The binder covers a largely helical surface of an ArsR family transcriptional regulator from Bacillales. Hydrophobic side chains near both ends of the target chain form this surface, and charged residues border it.

Target sequence: MDNDIKQAIGIFKALGEENRMKITKILVTENNLCCTEISRELESIAGSTLSHHLKILTECGILSTYKDGTYKYYQVDHELLKRFAPFVLE

Starting design, a 93-residue minibinder: LSEELREKMLQEGLRRLREYVRENGKKLAKKKGVHFEYDEERQREMERLFRILFKKFMEKVENDEDEDEEELPSNIPAFFFFMMDYVLRLVLQ

Here is the predicted structure of the unmutated complex.
Amino acid sequence: MDNDIKQAIGIFKALGEENRMKITKILVTENNLCCTEISRELESIAGSTLSHHLKILTECGILSTYKDGTYKYYQVDHELLKRFAPFVLE
Amino acid sequence: LSEELREKMLQEGLRRLREYVRENGKKLAKKKGVHFEYDEERQREMERLFRILFKKFMEKVENDEDEDEEELPSNIPAFFFFMMDYVLRLVLQ
Repeated sequence: MDNDIKQAIGIFKALGEENRMKITKILVTENNLCCTEISRELESIAGSTLSHHLKILTECGILSTYKDGTYKYYQVDHELLKRFAPFVLE
Repeated sequence: LSEELREKMLQEGLRRLREYVRENGKKLAKKKGVHFEYDEERQREMERLFRILFKKFMEKVENDEDEDEEELPSNIPAFFFFMMDYVLRLVLQ
């Protein structure tokens, strides 16, 4: 219970920024995107700002990452979203 | 934040929670296959959970040292929604 509340607060704080909510929704729809692909979907965000948002989303657990060649890919943790913010999946 | 402002924010959040439950409780319950009827005991439980979440959120935000995101006022409506939805779903389980 207390650990879940701490995790919920971190997730809510991460999703409370407009661009991070957009990034999360993009990755719910188009799983496994790299930075360039995410930036293209957003159309108006600086690369250094995007990297910062991706770091925050990864640190709270909403995103996980892996490398395929020279590119770093991001994907949402659907189980985590189902548990704490299911409205994002709906 | 002052204690007075924090209390005013909490009371606004609790007002929004009551409204959210009245507007969405039956719809979400129907989607989950459970019966929902407005009940002061359930409302008190949801308010108790909301107070816990609000307190933890305020502690987290005030203790954050290295964030370039929006300040507390710009996040409040979104955070209230996240908490209200989470609390309602927990009680409907």

The binder's second and third helices lie against the target's Ile5, Ile9, Phe12 and Phe87, while the acidic loop between them meets the target's Lys13. All structures and outcomes here are computed predictions, untested by experiment. Each round makes substitutions in the working design, the best binder up to that point.

## Round 1: Ile52→His and Glu67→Gln

Ile52, in the second helix, grazes the target's Ile5, and Glu67, in the loop, forms a salt bridge with the target's Lys13. The predicted outcome is a loss of binding, and neither substitution is kept. His52 rests against Ile5, but Gln67 finds no lasting partner. The missing charge pair is a plausible cause, though the two changes are not separated.

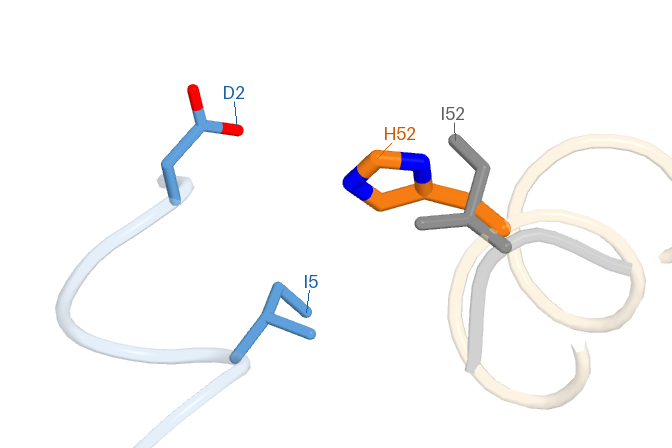
Ile52→His near the target's Asp2 and Ile5, with the old side chain gray, the new one orange and target residues blue. Here and below, any dashes link polar atoms that lie close in one sampled model; the discussion ignores those that don't recur across predictions.

## Round 2: Asp64→Trp and Asp68→Tyr

Both positions lie in the loop, where Asp64 pairs with the target's Lys13 and Asp68 has no regular contact. Predicted binding worsens sharply, and both aspartates stay. The variant cannot be placed reliably on the target. Exchanging two carboxylates for bulky rings removes a salt bridge and may also distort the loop.

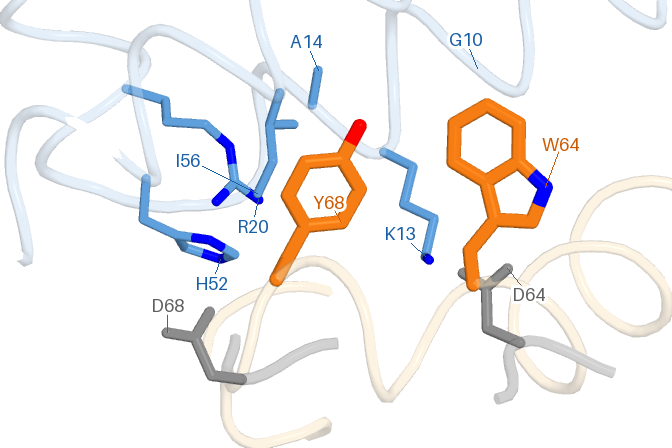
Asp64→Trp and Asp68→Tyr laid onto the earlier pose, near the target's Lys13, Arg20, His52 and Ile56.

## Round 3: Phe57→His

Phe57, in the second helix, lies against the target's Ile9. The variant is expected to bind far less avidly than the working design and is dropped. No dependable arrangement of the complex emerges. Histidine keeps a ring but is much more polar, which probably suits an isoleucine neighbor poorly.

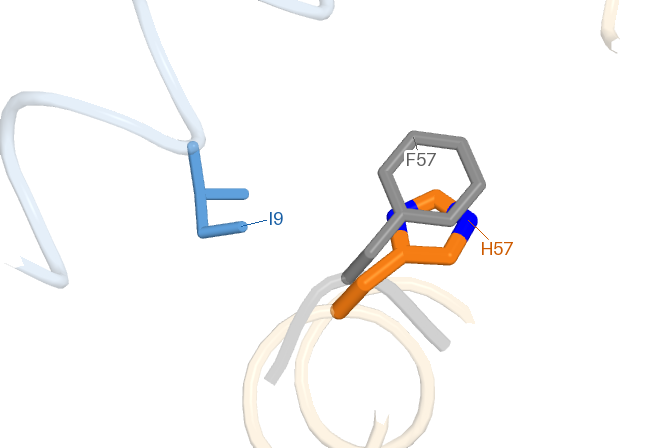
Phe57→His beside the target's Ile9.

## Round 4: Phe79→Tyr

Phe79, in the third helix, touches the target's Ile9 and Phe12. The outcome is a large predicted gain in binding, and this variant becomes the working design.

Tyr79 gives up Ile9 and settles against Phe12, Lys13 and Gly16, while the binder's Phe57 also reaches Lys13. Glycine leaves room for a ring to approach the target helix, and a hydroxyl tip may suit this more polar spot. No hydrogen bond appears for the hydroxyl, so better packing is the likelier explanation.

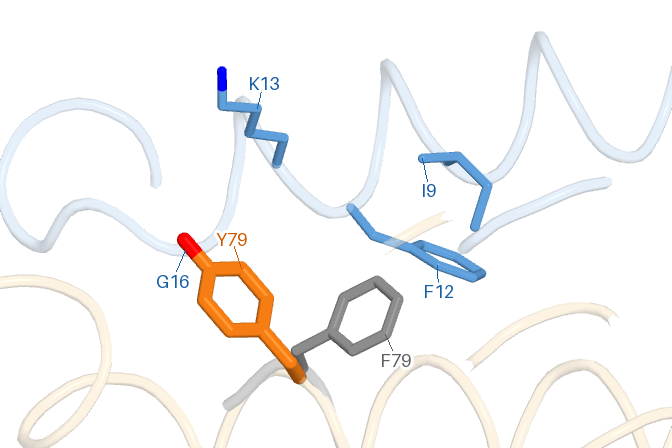
Phe79→Tyr among the target's Ile9, Phe12, Lys13 and Gly16.

## Round 5: Phe57→Leu and Met83→Ile

Phe57 now contacts the target's Ile9 and Lys13, and Met83, in the third helix, contacts its Phe12. Modelled binding improves, and both substitutions are carried forward.

Leu57 keeps both partners and adds Phe12, Ile83 stays on Phe12, and the binder's Val61 gains a contact with Lys13. The branched side chains may fit more closely around the target's aromatic ring, although neither can be credited alone.

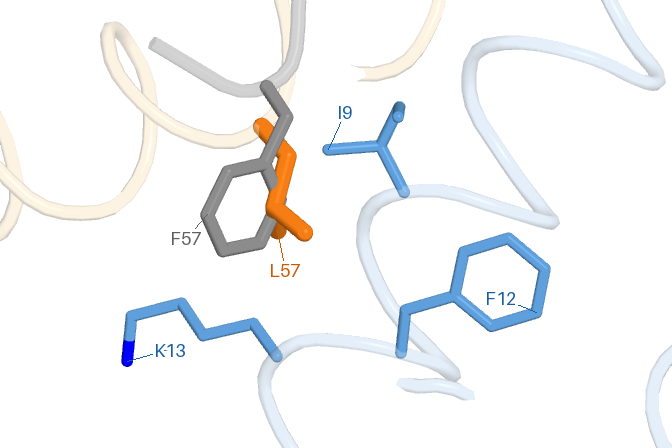
Phe57→Leu with the target's Ile9, Phe12 and Lys13.

## Round 6: Glu69→Pro and Phe82→Gln

Glu69, at the start of the third helix, forms a salt bridge with the target's Arg20 and a hydrogen bond with its His52. Phe82 sits among the target's Phe12, Leu15, Gly16, Met21 and Phe87. The variant is predicted to bind more avidly and replaces the working design.

Pro69 has no persistent target contact, but the binder's Asp66 now touches the target's Ile56 and makes a backbone hydrogen bond with His52, despite approaching the like-charged Glu59. Gln82 retains Phe12, Leu15 and Phe87 and hydrogen-bonds to the backbone of Phe12. That bond could fix the helix's position, and proline could steady the adjoining loop; their shares are unknown.

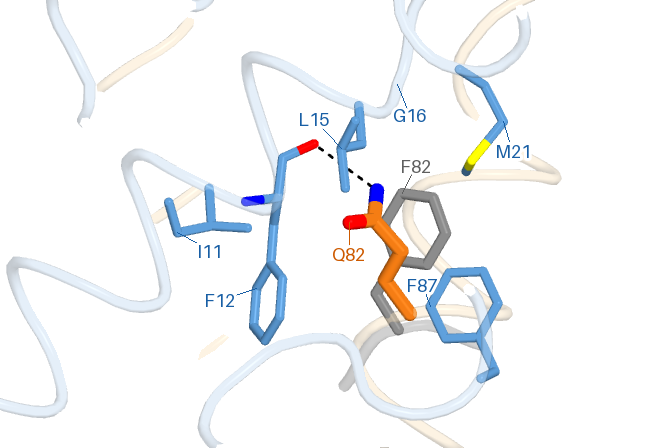
Phe82→Gln among the target's Phe12, Leu15, Gly16, Met21 and Phe87.

## Round 7: Glu71→Arg and Tyr79→Asn

Glu71, in the third helix, lies close to the target's similarly charged Glu17, and Tyr79 covers its Phe12, Lys13 and Gly16. The computed outcome is a severe loss of binding, so both are set aside. The complex has no reliable geometry. Arginine should relieve the repulsion, which points tentatively to the loss of tyrosine's broad ring.

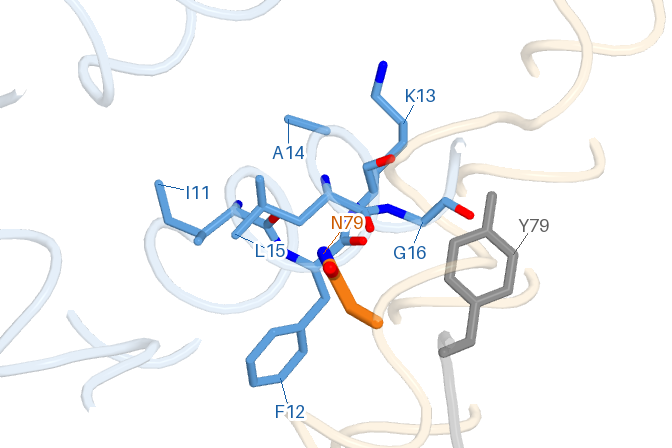
Tyr79→Asn laid onto the earlier pose, beside the target's Phe12, Lys13 and Gly16.

## Round 8: Leu53→Lys

Leu53, in the second helix, rests on the target's Ile9. Predicted binding is much worse, and leucine remains. The binder's position becomes uncertain, probably because a charge is costly to bury against this hydrophobic patch.

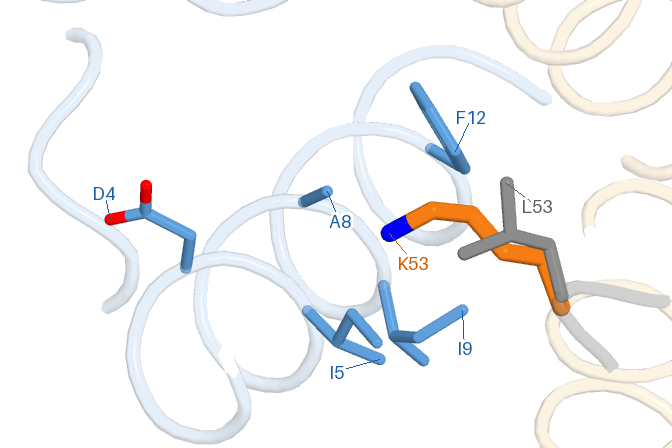
Leu53→Lys laid onto the earlier pose, near the target's Ile5, Ala8, Ile9 and Phe12.

## Round 9: Leu57→Phe and Gln82→Ala

Leu57 touches the target's Ile9, Phe12 and Lys13, while Gln82 bonds to the backbone of Phe12 and also contacts Leu15 and Phe87. The variant is expected to bind far more weakly and is discarded. No convincing complex forms in the prediction. Earlier designs accommodate Phe57, so suspicion falls on Ala82, which can neither fill the space nor supply the hydrogen bond, though it is not tried alone.

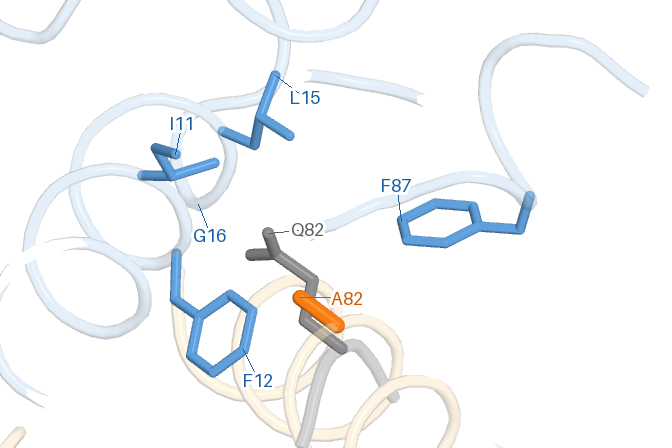
Gln82→Ala with the target's Phe12, Leu15 and Phe87.

## Round 10: Asp64→Leu

Asp64 lies against the target's Lys13 and pairs with its charge. The outcome is a large predicted loss, and aspartate is retained.

Leu64 makes no sustained target contact. The binder's Val61 also leaves Lys13, and its Asp66 loses both the hydrogen bond to the target's His52 and the contact with Ile56. This single substitution suggests that the salt bridge positions a whole stretch of the loop.

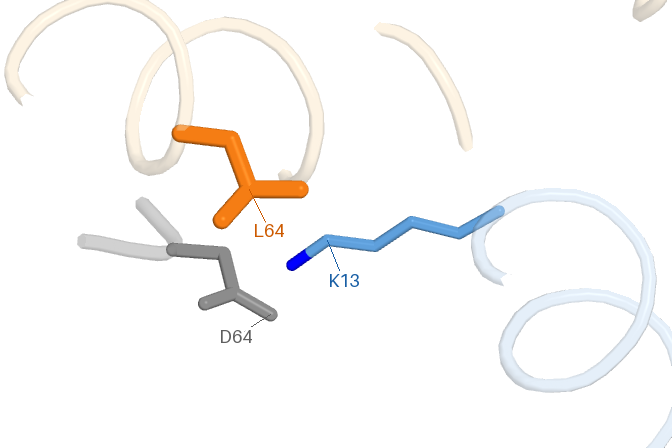
Asp64→Leu beside the target's Lys13.

## Round 11: Asp64→Gln and Tyr86→Ile

Asp64 holds the target's Lys13, and Tyr86, in the third helix, spans its Ala8, Phe12 and Phe84. Modelled binding falls steeply, and the working design stands. The variant has no well-defined placement. Glutamine lacks aspartate's charge and isoleucine lacks tyrosine's reach, so either could be responsible.

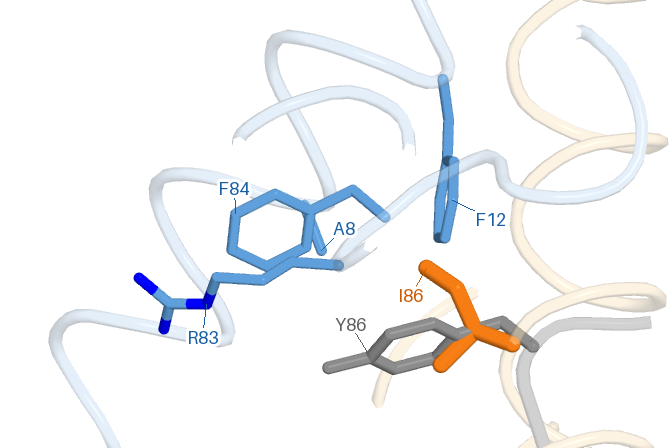
Tyr86→Ile laid onto the earlier pose, near the target's Ala8, Phe12, Arg83 and Phe84.

## Round 12: Gln82→Asn and Ile83→Val

Both residues touch the target's Phe12, with Gln82 also bonding to its backbone and reaching Leu15 and Phe87. The variant is predicted to bind about as well as the working design, which is kept.

Asn82 hydrogen-bonds to the backbone of both Phe12 and Leu15 but packs only against Phe12, as does Val83. The binder's Tyr79 loses the target's Phe12, and its Tyr86 loses Ala8. The extra hydrogen bond may offset the reduced packing.

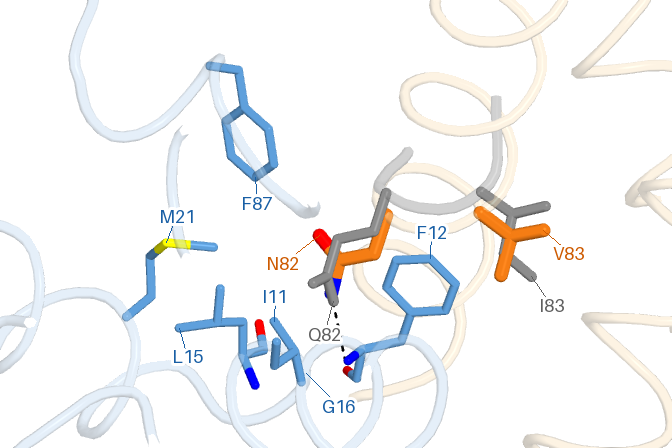
Gln82→Asn and Ile83→Val near the target's Phe12, Leu15 and Phe87.

## Round 13: Asp66→Ser and Asp85→Phe

Asp66, in the loop, meets the target's His52 and Ile56 close to Glu59. Asp85, in the third helix, only brushes the target's Pro86 and Phe87. The predicted outcome is a major loss of binding, and neither change survives. The complex cannot be modelled with confidence. Removing a repulsion and adding a ring near Phe87 both look reasonable, and the contacts do not explain the result.

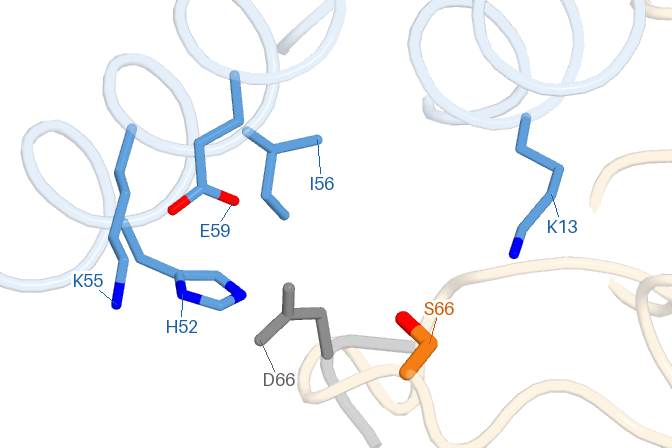
Asp66→Ser near the target's His52, Lys55, Ile56 and Glu59.

## Round 14: Gln82→Arg and Asp85→Glu

Gln82 nestles among the target's Phe12, Leu15 and Phe87, while Asp85 skims its Pro86 and Phe87. Computed binding worsens greatly, and the pair is rejected. No trustworthy pose results. A long, charged arginine in a hydrophobic recess seems the likelier cause, but Glu85 cannot be excluded.

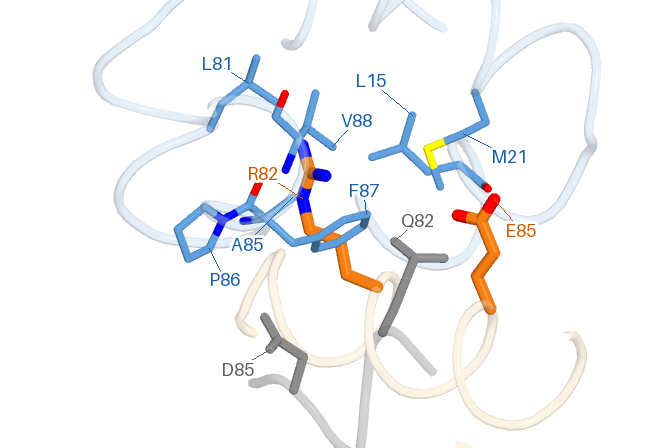
Gln82→Arg and Asp85→Glu laid onto the earlier pose, near the target's Leu15, Met21, Pro86 and Phe87.

## Round 15: Asn75→His

Asn75, in the third helix, sits against the target's Gly16. The variant is expected to bind about as avidly as the working design and is not adopted.

His75 touches both Gly16 and Glu17, and the binder's Lys31 gains a salt bridge with the target's Glu90. Meanwhile, the binder's Asp66 and Glu67 stop packing against the target's Ile56 and Lys13, respectively. These changes appear to cancel.

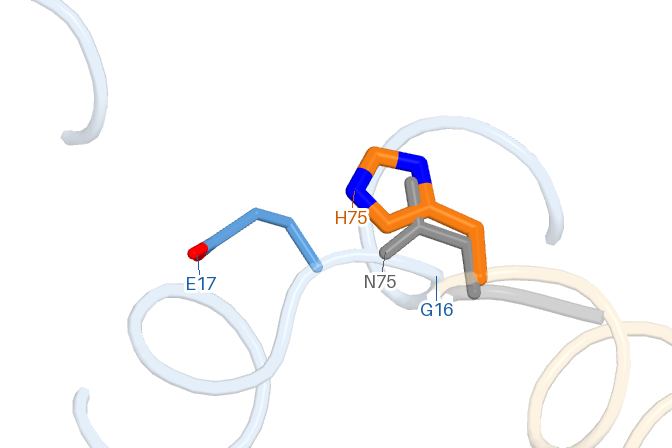
Asn75→His beside the target's Gly16 and Glu17.

## Round 16: Leu53→His

Leu53 contacts the target's Ile9. The outcome is a heavy predicted loss of binding, so leucine stays. The binder finds no clear seat on the target. As with lysine, a polar group seems a poor replacement for hydrocarbon here.

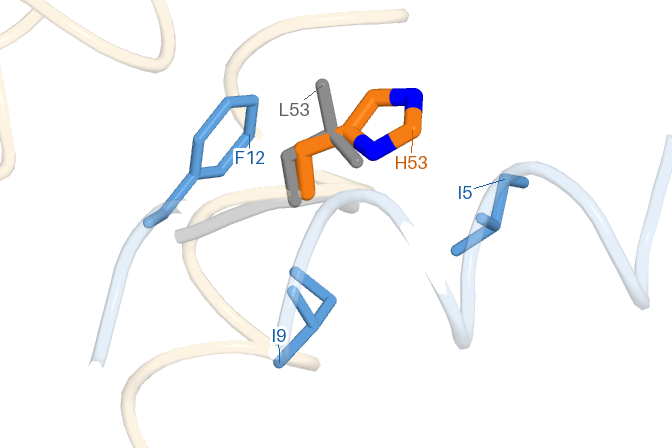
Leu53→His laid onto the earlier pose, near the target's Ile5, Ile9 and Phe12.

## Round 17: Val61→Gln

Val61, late in the second helix, leans on the target's Lys13. Predicted binding worsens, and valine is kept.

Gln61 scarcely reaches the lysine. The binder's Asp64 loses its packing and salt bridge there, and its Asp66 loses the hydrogen bond to the target's His52. Valine may hold the lysine's hydrocarbon stem where the loop can meet its charge.

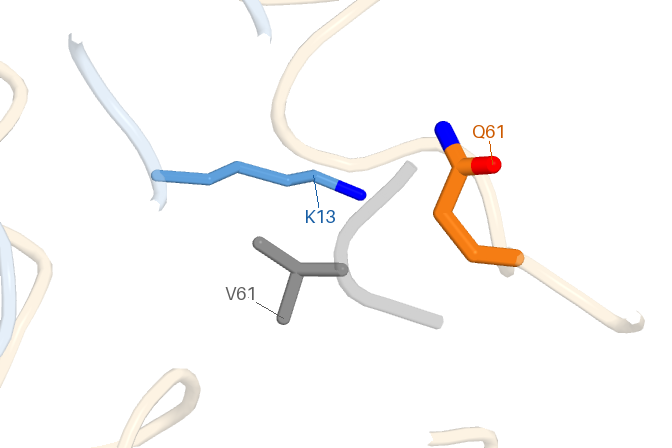
Val61→Gln beside the target's Lys13, with the old binder laid onto the new pose.

## What the target asks of a binder

The best design comes from round 6 and carries Phe57→Leu, Glu69→Pro, Phe79→Tyr, Phe82→Gln and Met83→Ile. It is predicted to bind far better than the start, with a confidently modelled interface.

Final design: LSEELREKMLQEGLRRLREYVRENGKKLAKKKGVHFEYDEERQREMERLFRILFKKLMEKVENDEDEDPEELPSNIPAYFFQIMDYVLRLVLQ

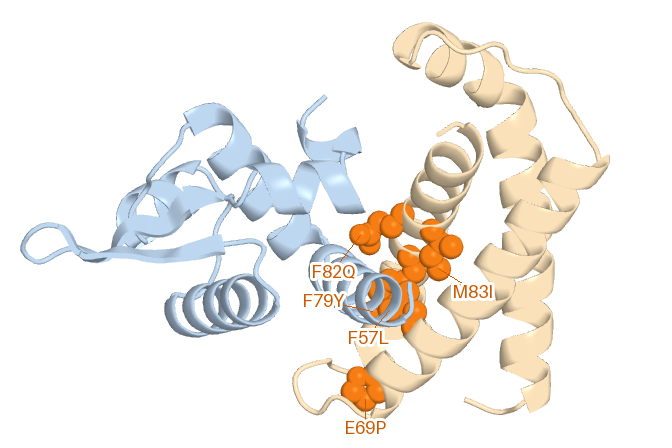
The final complex, with the target pale blue, the binder pale orange and the side chains that differ from the start as orange spheres.

The predictions favor hydrophobic cover for the target's Ile9 and Phe12, supplied by the binder's Leu53, Leu57, Ile83 and Tyr86. Tyrosine at binder position 79, lying across Phe12, Lys13 and Gly16, gives the clearest single gain. At position 82, a neutral amide that reaches the target's backbone appears suitable, with glutamine and asparagine faring similarly in the designs tried.

Around the target's Lys13, the predictions favor a compact hydrophobic neighbor, the binder's Val61, together with the negative charges of Asp64 and Glu67. They argue against polar or charged side chains at binder positions 53 and 57, and against removing the charge at 64. Less certainly, since these changes come in pairs, they discourage shrinking the rings at 79 and 86 or placing alanine or arginine at 82.